Client: My target is a virulence factor domain-containing protein from Gammaproteobacteria, possibly just one domain of it. The site mixes charged, polar and greasy side chains across strands, helices and a loop. How can an antibody bury the greasy parts without stranding the polar ones?

The target sequence is: MAKVKIRYWKNIPVSVHVTGETDKANVQLPKIYMVTVDAVATKTGLTGAGDYVAGFRAESIERDGEAQAIASAVIDELKEKYPPTWLREQRMLAGISAEIESRIEAESQ

My starting heavy and light variable domains are: VH: QVQLVQSGAEVKKPGASVKVSCKASGYTFTDSAINWVRQAPGQGLEWIGWIFIEFDIMKYNEKFKGRVTMTRDTSISTAYMELSRLRSDDTAVYYCATYVEDDDHGPTYWGQGTLVTVSS VL: DIQMTQSPSSLSASVGDRVTITCKASQNIYDKLAWFQQKPGKAPKALIYSASKLASGVPSRFSGSGSGTDFTLTISSLQPEDFATYYCQQDYGIKSTFGQGTKLEIK

In silico complex, binder last:
Amino acid sequence: MAKVKIRYWKNIPVSVHVTGETDKANVQLPKIYMVTVDAVATKTGLTGAGDYVAGFRAESIERDGEAQAIASAVIDELKEKYPPTWLREQRMLAGISAEIESRIEAESQ
Amino acid sequence: QVQLVQSGAEVKKPGASVKVSCKASGYTFTDSAINWVRQAPGQGLEWIGWIFIEFDIMKYNEKFKGRVTMTRDTSISTAYMELSRLRSDDTAVYYCATYVEDDDHGPTYWGQGTLVTVSS
Amino acid sequence: DIQMTQSPSSLSASVGDRVTITCKASQNIYDKLAWFQQKPGKAPKALIYSASKLASGVPSRFSGSGSGTDFTLTISSLQPEDFATYYCQQDYGIKSTFGQGTKLEIK
Repeated sequence: MAKVKIRYWKNIPVSVHVTGETDKANVQLPKIYMVTVDAVATKTGLTGAGDYVAGFRAESIERDGEAQAIASAVIDELKEKYPPTWLREQRMLAGISAEIESRIEAESQ
Repeated sequence: QVQLVQSGAEVKKPGASVKVSCKASGYTFTDSAINWVRQAPGQGLEWIGWIFIEFDIMKYNEKFKGRVTMTRDTSISTAYMELSRLRSDDTAVYYCATYVEDDDHGPTYWGQGTLVTVSS
Repeated sequence: DIQMTQSPSSLSASVGDRVTITCKASQNIYDKLAWFQQKPGKAPKALIYSASKLASGVPSRFSGSGSGTDFTLTISSLQPEDFATYYCQQDYGIKSTFGQGTKLEIK
């Protein structure tokens, strides 16, 4: 049994870290995922070091197999679950959300 | 315990470069950002930049335009800040600092500082 | 750039006094403000984060308040070890900035 740590920034996956009994694999998702994180962070004002770091979290699962093979499989599963169209939607929603919050603050003083 | 240990003091001539190291322990280095801050003698604190370790993402103060490079080596849990084309007004103590609490933007821990003296 | 202005620049006080130090931001930074203490020859030490949250291991005589543009650090009863320089830092903008510092001296 290998332990699989999937790292996210909020709901956006960014990397997979597999620790087996004798092997390890650390693989990042394609750059478009971190590009999306940067875009969302910017649009929602989470650009200071503390806020940026606070967005990261992890989920753990277990899988059988070699660490590299597991990491590749989990990456492929994540790419299917979170395709480029979903990433574009996340950037768009962040822009809408930031505009709504800005209007609310302006009205409340 | 979170600990940041920096490289020793350096004396440089104008026009040279300096590379300060910051070795982290007591937490997961790749889950963090490292801030670099300096303090000229008798002066306040000045932010240089930060690097998020896992993805090599960095933001920095435009004041250092083209002169600062932040890097890291995750195999030895060490961050680096290199400042080039040194001037006498770059004489300062250079600090690294990190956040360690994930839930609430927790407290920052600081290295001991590295004095860099730039003199002709 | 977000400017951080501390008041006062220096302050003389006695052990047991209540001390208030203020920090003003040039624009709304919400609660993205931290307070640090620095003694001569030492690295800064975190006191307060997120404007009002006490850092671990910091005595309860330290407190922070404020949001938006106006922030306050309060020391309710000064101890001998509290004579130091205090800095605020905003971490809202991409470019983080510090106040110029407040030196707290023994009267």

Consultant: We can compare each mutant with the reference, meaning the best design so far, numbering sequentially along each chain. Every structure and outcome here comes from computation, with no assay behind it.

Client: Take heavy F55L+D102F, in CDR-H2 and CDR-H3. The starting design has no reliable pose, so neither old residue has known contacts. Does this mutant outperform it?

Consultant: No, predicted performance is on par, so the start remains the reference. The mutant's placement is just as uncertain, which leaves no contacts to interpret.

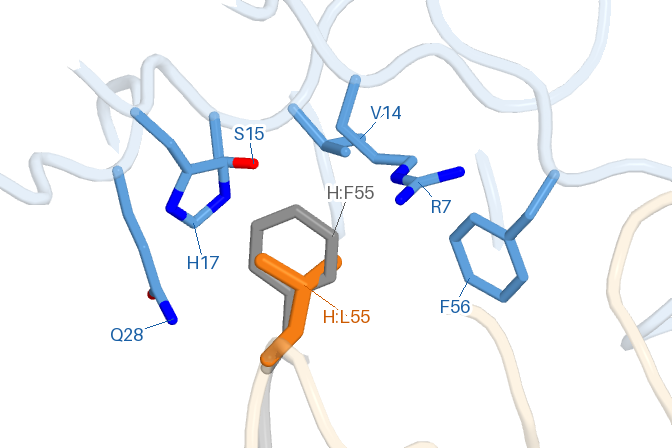
Heavy F55L near target R7, Q28 and F56, with the old binder laid onto the new pose, the old side chain gray, the new one orange and target residues blue. The close-ups each come from a single predicted structure, whose polar contacts are dashed; the text follows the consensus of the predictions, so the two can differ.

Client: Heavy Y99K trades a CDR-H3 aromatic, its partners also unknown, for a positive charge. Has binding improved?

Consultant: No, computed binding is about level. There is still no dependable pose, and we keep the start.

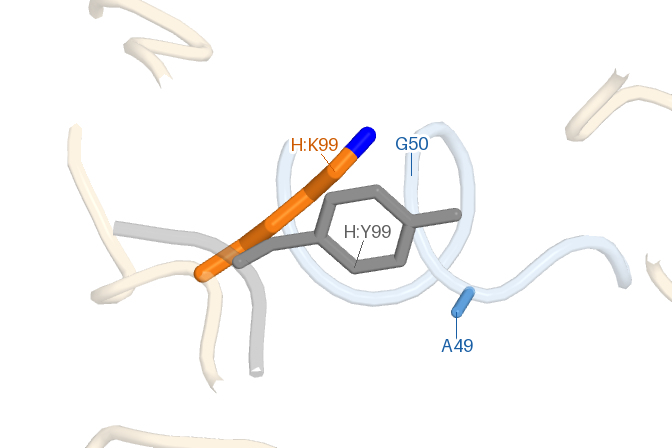
Heavy Y99K with target A49 and G50.

Client: Does heavy W50M leave affinity intact? It makes a bulky CDR-H2 residue flexible, again with no contacts to go on.

Consultant: Yes, predicted affinity is much the same, and the reference stays. With neither version reliably docked, this says little about whether tryptophan matters in a bound complex.

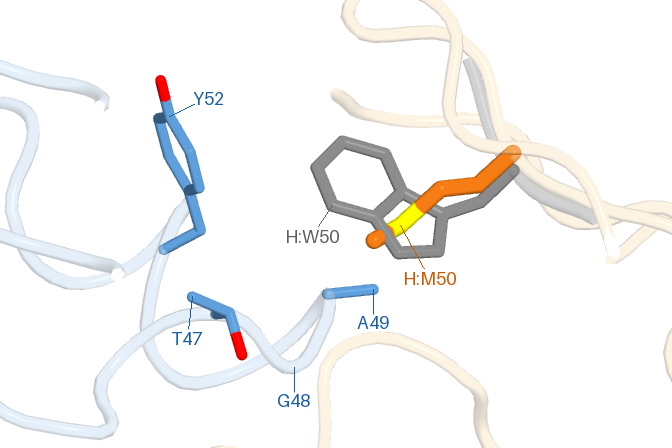
Heavy W50M with target T47, G48, A49 and Y52.

Client: Consider light K32G+I94H, in CDR-L1 and CDR-L3, where the old contacts are equally uncertain. Does it raise, lower or preserve binding?

Consultant: It lowers predicted binding, so we drop it. One substitution removes a charge and the other adds a polar ring, but without a trustworthy pose or separate mutants I cannot blame either.

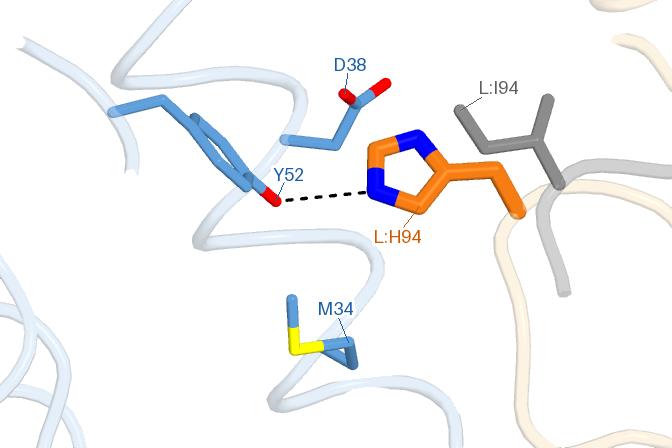
Light I94H with target M34, D38 and Y52, the old binder laid onto the new pose.

Client: Heavy D31F replaces a CDR-H1 acid, with no established partner, by an aromatic ring. How does that alter recognition?

Consultant: Modelled recognition improves greatly, and this mutant becomes the reference. A credible pose appears, with heavy F31 against target R7 and F56 on the strands. A flat ring can lie against both arginine and another aromatic, and it is easier to bury than aspartate, which probably helps anchor the loop.

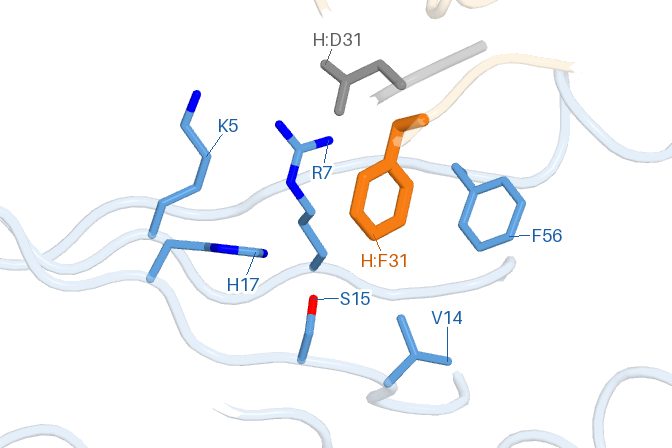
Heavy D31F with target residues including R7, H17 and F56.

Client: Heavy F52, in CDR-H2, rests against target Y52, V53 and F56. Would I regret ordering heavy F52Y?

Consultant: No, it is expected to improve binding, and we carry it forward. The ring stays against target V53 and F56 while the tyrosine hydrogen-bonds to target R7. Its neighbours adjust too. Heavy F31 exchanges target F56 for H17, and heavy E54 gives up a hydrogen bond to target Q28 but gains one to S15 and a salt bridge with R7. The benefit may come from this whole network around the arginine.

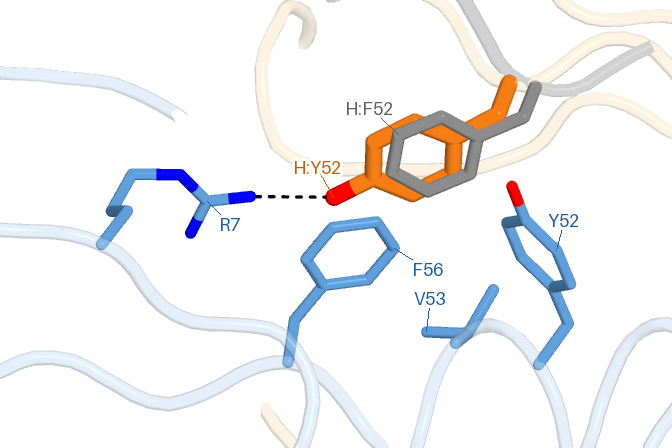
Heavy F52Y with target R7, Y52, V53 and F56.

Client: Heavy I57 in CDR-H2 leans on target M34, while light Y92 in CDR-L3 only grazes target G45, T47 and G48. Does heavy I57T + light Y92K outperform the reference?

Consultant: Yes, in the predictions it does, and both substitutions join the reference. Heavy T57 sits against target Y52 and hydrogen-bonds to it, while light K92 bonds to the backbone of target G45. Glycine-rich loops leave their backbone accessible, which plausibly suits a slender donor. Since the two arrive together, neither gets sole credit.

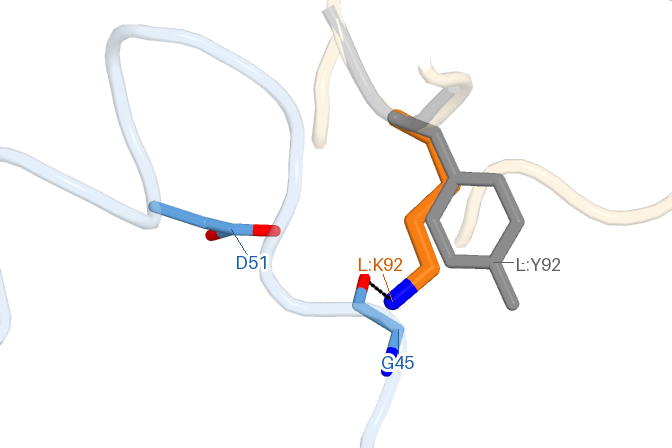
Light Y92K with target G45 and D51.

Client: Light I94 lies against target T47 in that loop. Does light I94A improve binding?

Consultant: No, modelled binding is on a par, so isoleucine stays. The alanine makes a backbone hydrogen bond to target T47. Either that offsets the lost packing, or the larger side chain contributes little.

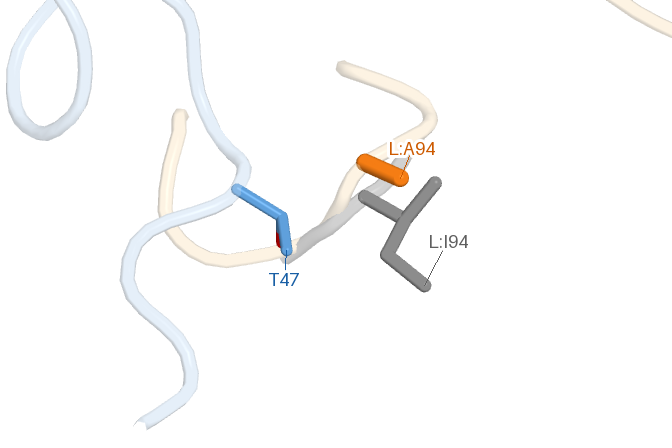
Light I94A with target T47.

Client: Heavy F31 now contacts target R7 and H17. Does heavy F31L leave affinity intact?

Consultant: No, predicted affinity drops, and we retain phenylalanine. Leucine still meets target R7 but misses H17. Since phenylalanine beats both aspartate and leucine, I infer that a broad, flat ring matters beyond greasiness alone.

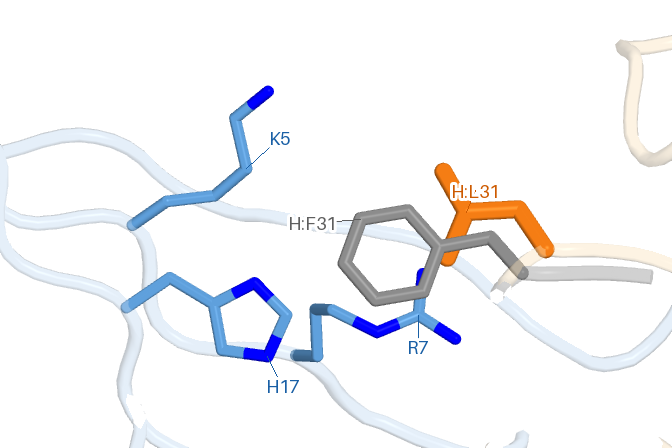
Heavy F31L with target K5, R7 and H17.

Client: Consider heavy Y99Q + light I94A. The tyrosine covers target A49 and G50, and the isoleucine touches target T47. Does binding rise, fall or hold?

Consultant: It holds in the model, and the reference is unchanged. Heavy Q99 lies against target G50 and V53, and light A94 again bonds through backbone to target T47. As light I94A is neutral alone, heavy position 99 seems able to manage without a ring.

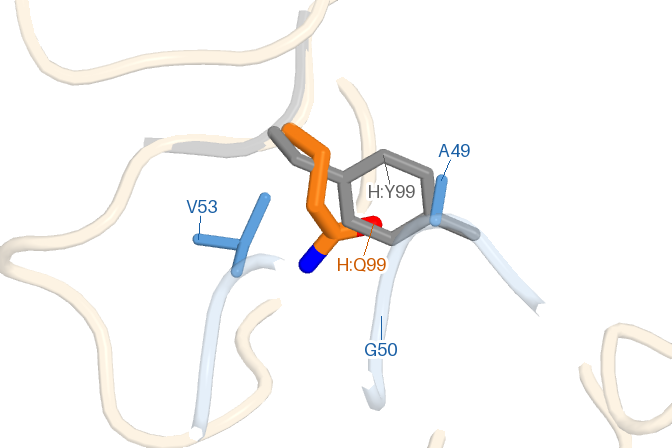
Heavy Y99Q with target A49, G50 and V53.

Client: Heavy Y52 bonds to target R7 and contacts target Y52, V53 and F56, while light K92 bonds to the target G45 backbone. How does heavy Y52I + light K92Q alter recognition?

Consultant: Predicted recognition worsens, so neither is kept. Heavy I52 retains target Y52 and F56 but loses R7 and V53, and heavy T57 parts from target Y52. Light Q92 preserves the bond to target G45 and adds a backbone bond to T47. That makes the missing tyrosine my likelier suspect, though the lost lysine charge could also matter.

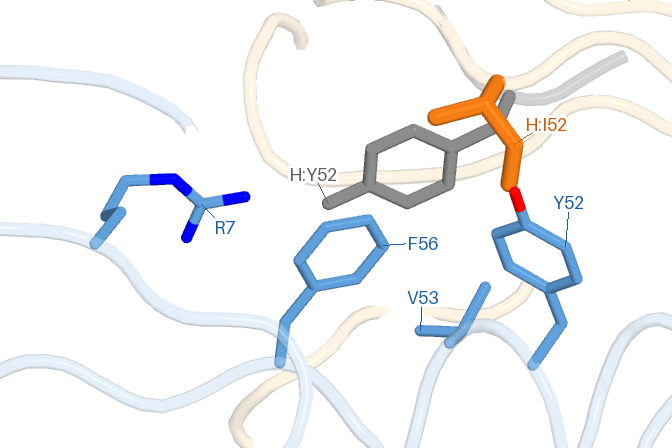
Heavy Y52I with target R7, Y52, V53 and F56.

Client: Heavy K59 in CDR-H2 just brushes target T42. Would I regret ordering heavy K59R?

Consultant: Not really; expected binding is about the same, and lysine stays. Arginine skims target D38, T42, T47 and Y52 without forming a salt bridge. The position is probably too peripheral for this swap to count.

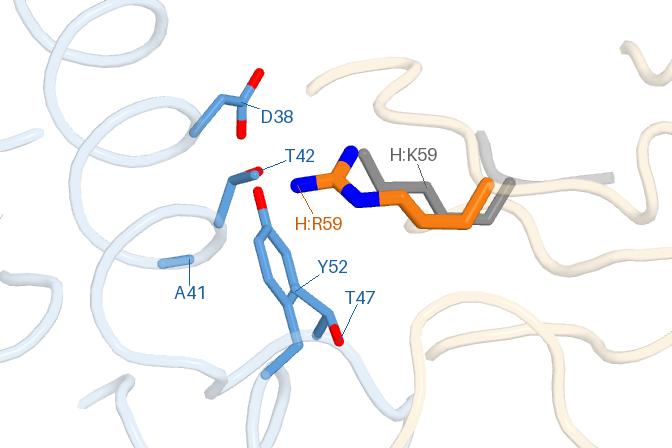
Heavy K59R with target D38, T42, T47 and Y52.

Client: Heavy F55 nestles among target V14, S15, Q28, M34 and F56. Does heavy F55Y outperform the reference?

Consultant: No, it is predicted to underperform by a wide margin, so phenylalanine remains. Tyrosine hydrogen-bonds to target S15 and the V14 backbone and still touches V14, Q28 and M34, but it loses F56. Accommodating the hydroxyl may shift the ring in a snug, largely greasy pocket, at a cost the new bonds cannot repay. The earlier leucine here, paired with another substitution and lacking a reliable pose, offers no fair comparison.

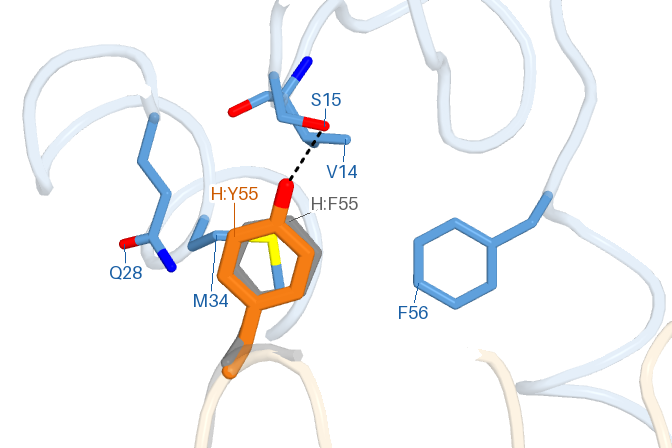
Heavy F55Y with target V14, S15, Q28, M34 and F56.

Client: Next door, heavy E54 has a salt bridge with target R7, hydrogen bonds to S15 and H17, and a backbone bond to Q28. Does heavy E54L improve binding?

Consultant: No, computed binding declines sharply, and we keep glutamate. Leucine makes only glancing contact with target R7 and Q28. It can neither balance the arginine's charge nor accept side-chain hydrogen bonds, which probably leaves this polar cluster unsatisfied.

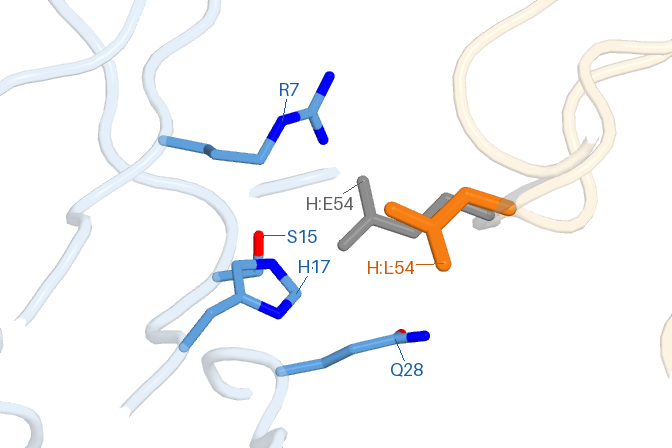
Heavy E54L with target R7, S15, H17 and Q28.

Client: Heavy A33 in CDR-H1 scarcely reaches target V53, while heavy E101 in CDR-H3 rests on V53 and forms a salt bridge with target R7. Does heavy A33I+E101Y leave affinity intact?

Consultant: No, modelled affinity drops, and the reference stands. Heavy I33 contacts target A49 and V53, while heavy Y101 hydrogen-bonds to target R7 and lies against R7, V53 and F56. But the salt bridge is gone, heavy Y52 loses target V53, heavy F55 loses target F56, and heavy T57 loses its bond to target Y52. Crowding, the missing charge or both could be responsible.

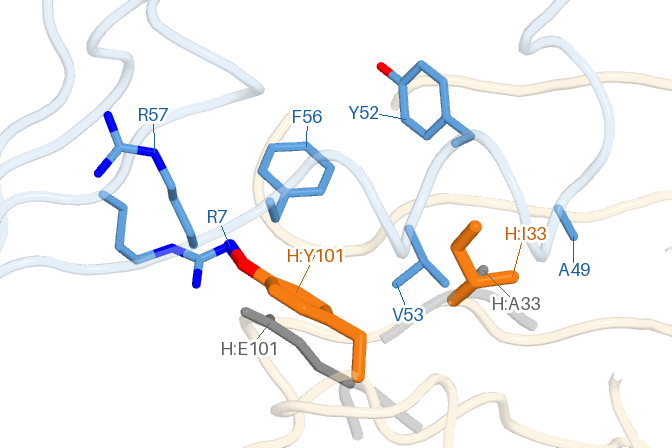
Heavy A33I+E101Y with target residues including R7, A49, V53 and F56.

Client: Which design is best overall?

Consultant: Heavy D31F+F52Y+I57T + light Y92K, which has a confidently modelled interface and far better predicted binding than the start.

Its sequences are: VH: QVQLVQSGAEVKKPGASVKVSCKASGYTFTFSAINWVRQAPGQGLEWIGWIYIEFDTMKYNEKFKGRVTMTRDTSISTAYMELSRLRSDDTAVYYCATYVEDDDHGPTYWGQGTLVTVSS VL: DIQMTQSPSSLSASVGDRVTITCKASQNIYDKLAWFQQKPGKAPKALIYSASKLASGVPSRFSGSGSGTDFTLTISSLQPEDFATYYCQQDKGIKSTFGQGTKLEIK

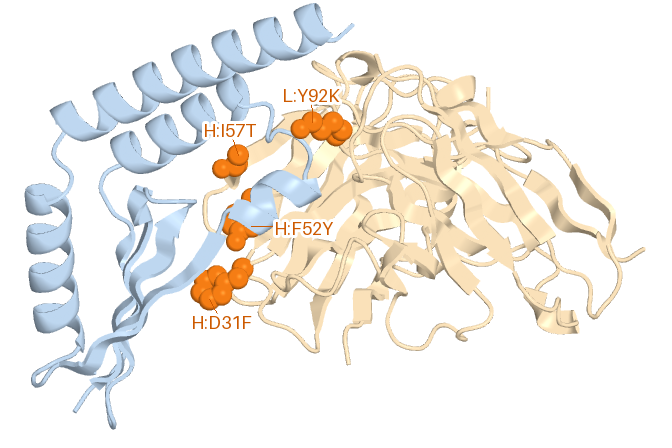
The final complex, with the target pale blue, the binder pale orange and side chains that differ from the start as orange spheres.

Client: So what does this target want from a binder?

Consultant: The predictions favor surrounding target R7 with a flat ring at heavy 31, tyrosine at heavy 52 and glutamate at heavy 54, with heavy E101 supplying another salt bridge. Beside them, the pocket lined by target V14, M34 and F56 prefers phenylalanine to tyrosine at heavy 55.

The favored design also pairs a small hydroxyl at heavy 57 with target Y52, and a donor at light 92 with the target G45 backbone. Heavy W50 and light D91 cover the stretch around target G48 and A49, light K32 pairs with target D51, and light Y30 bonds to target E105, though their individual worth is unsettled. Heavy 59, heavy 99 and light 94 tolerate the few alternatives seen in the docked complex.

The predictions argue against leucine at heavy 31 or 54, a hydroxyl on the heavy 55 ring and, less certainly, losing the heavy 52 tyrosine or enlarging heavy 33 and 101 together. New contacts seem to help only when the existing core keeps its fit.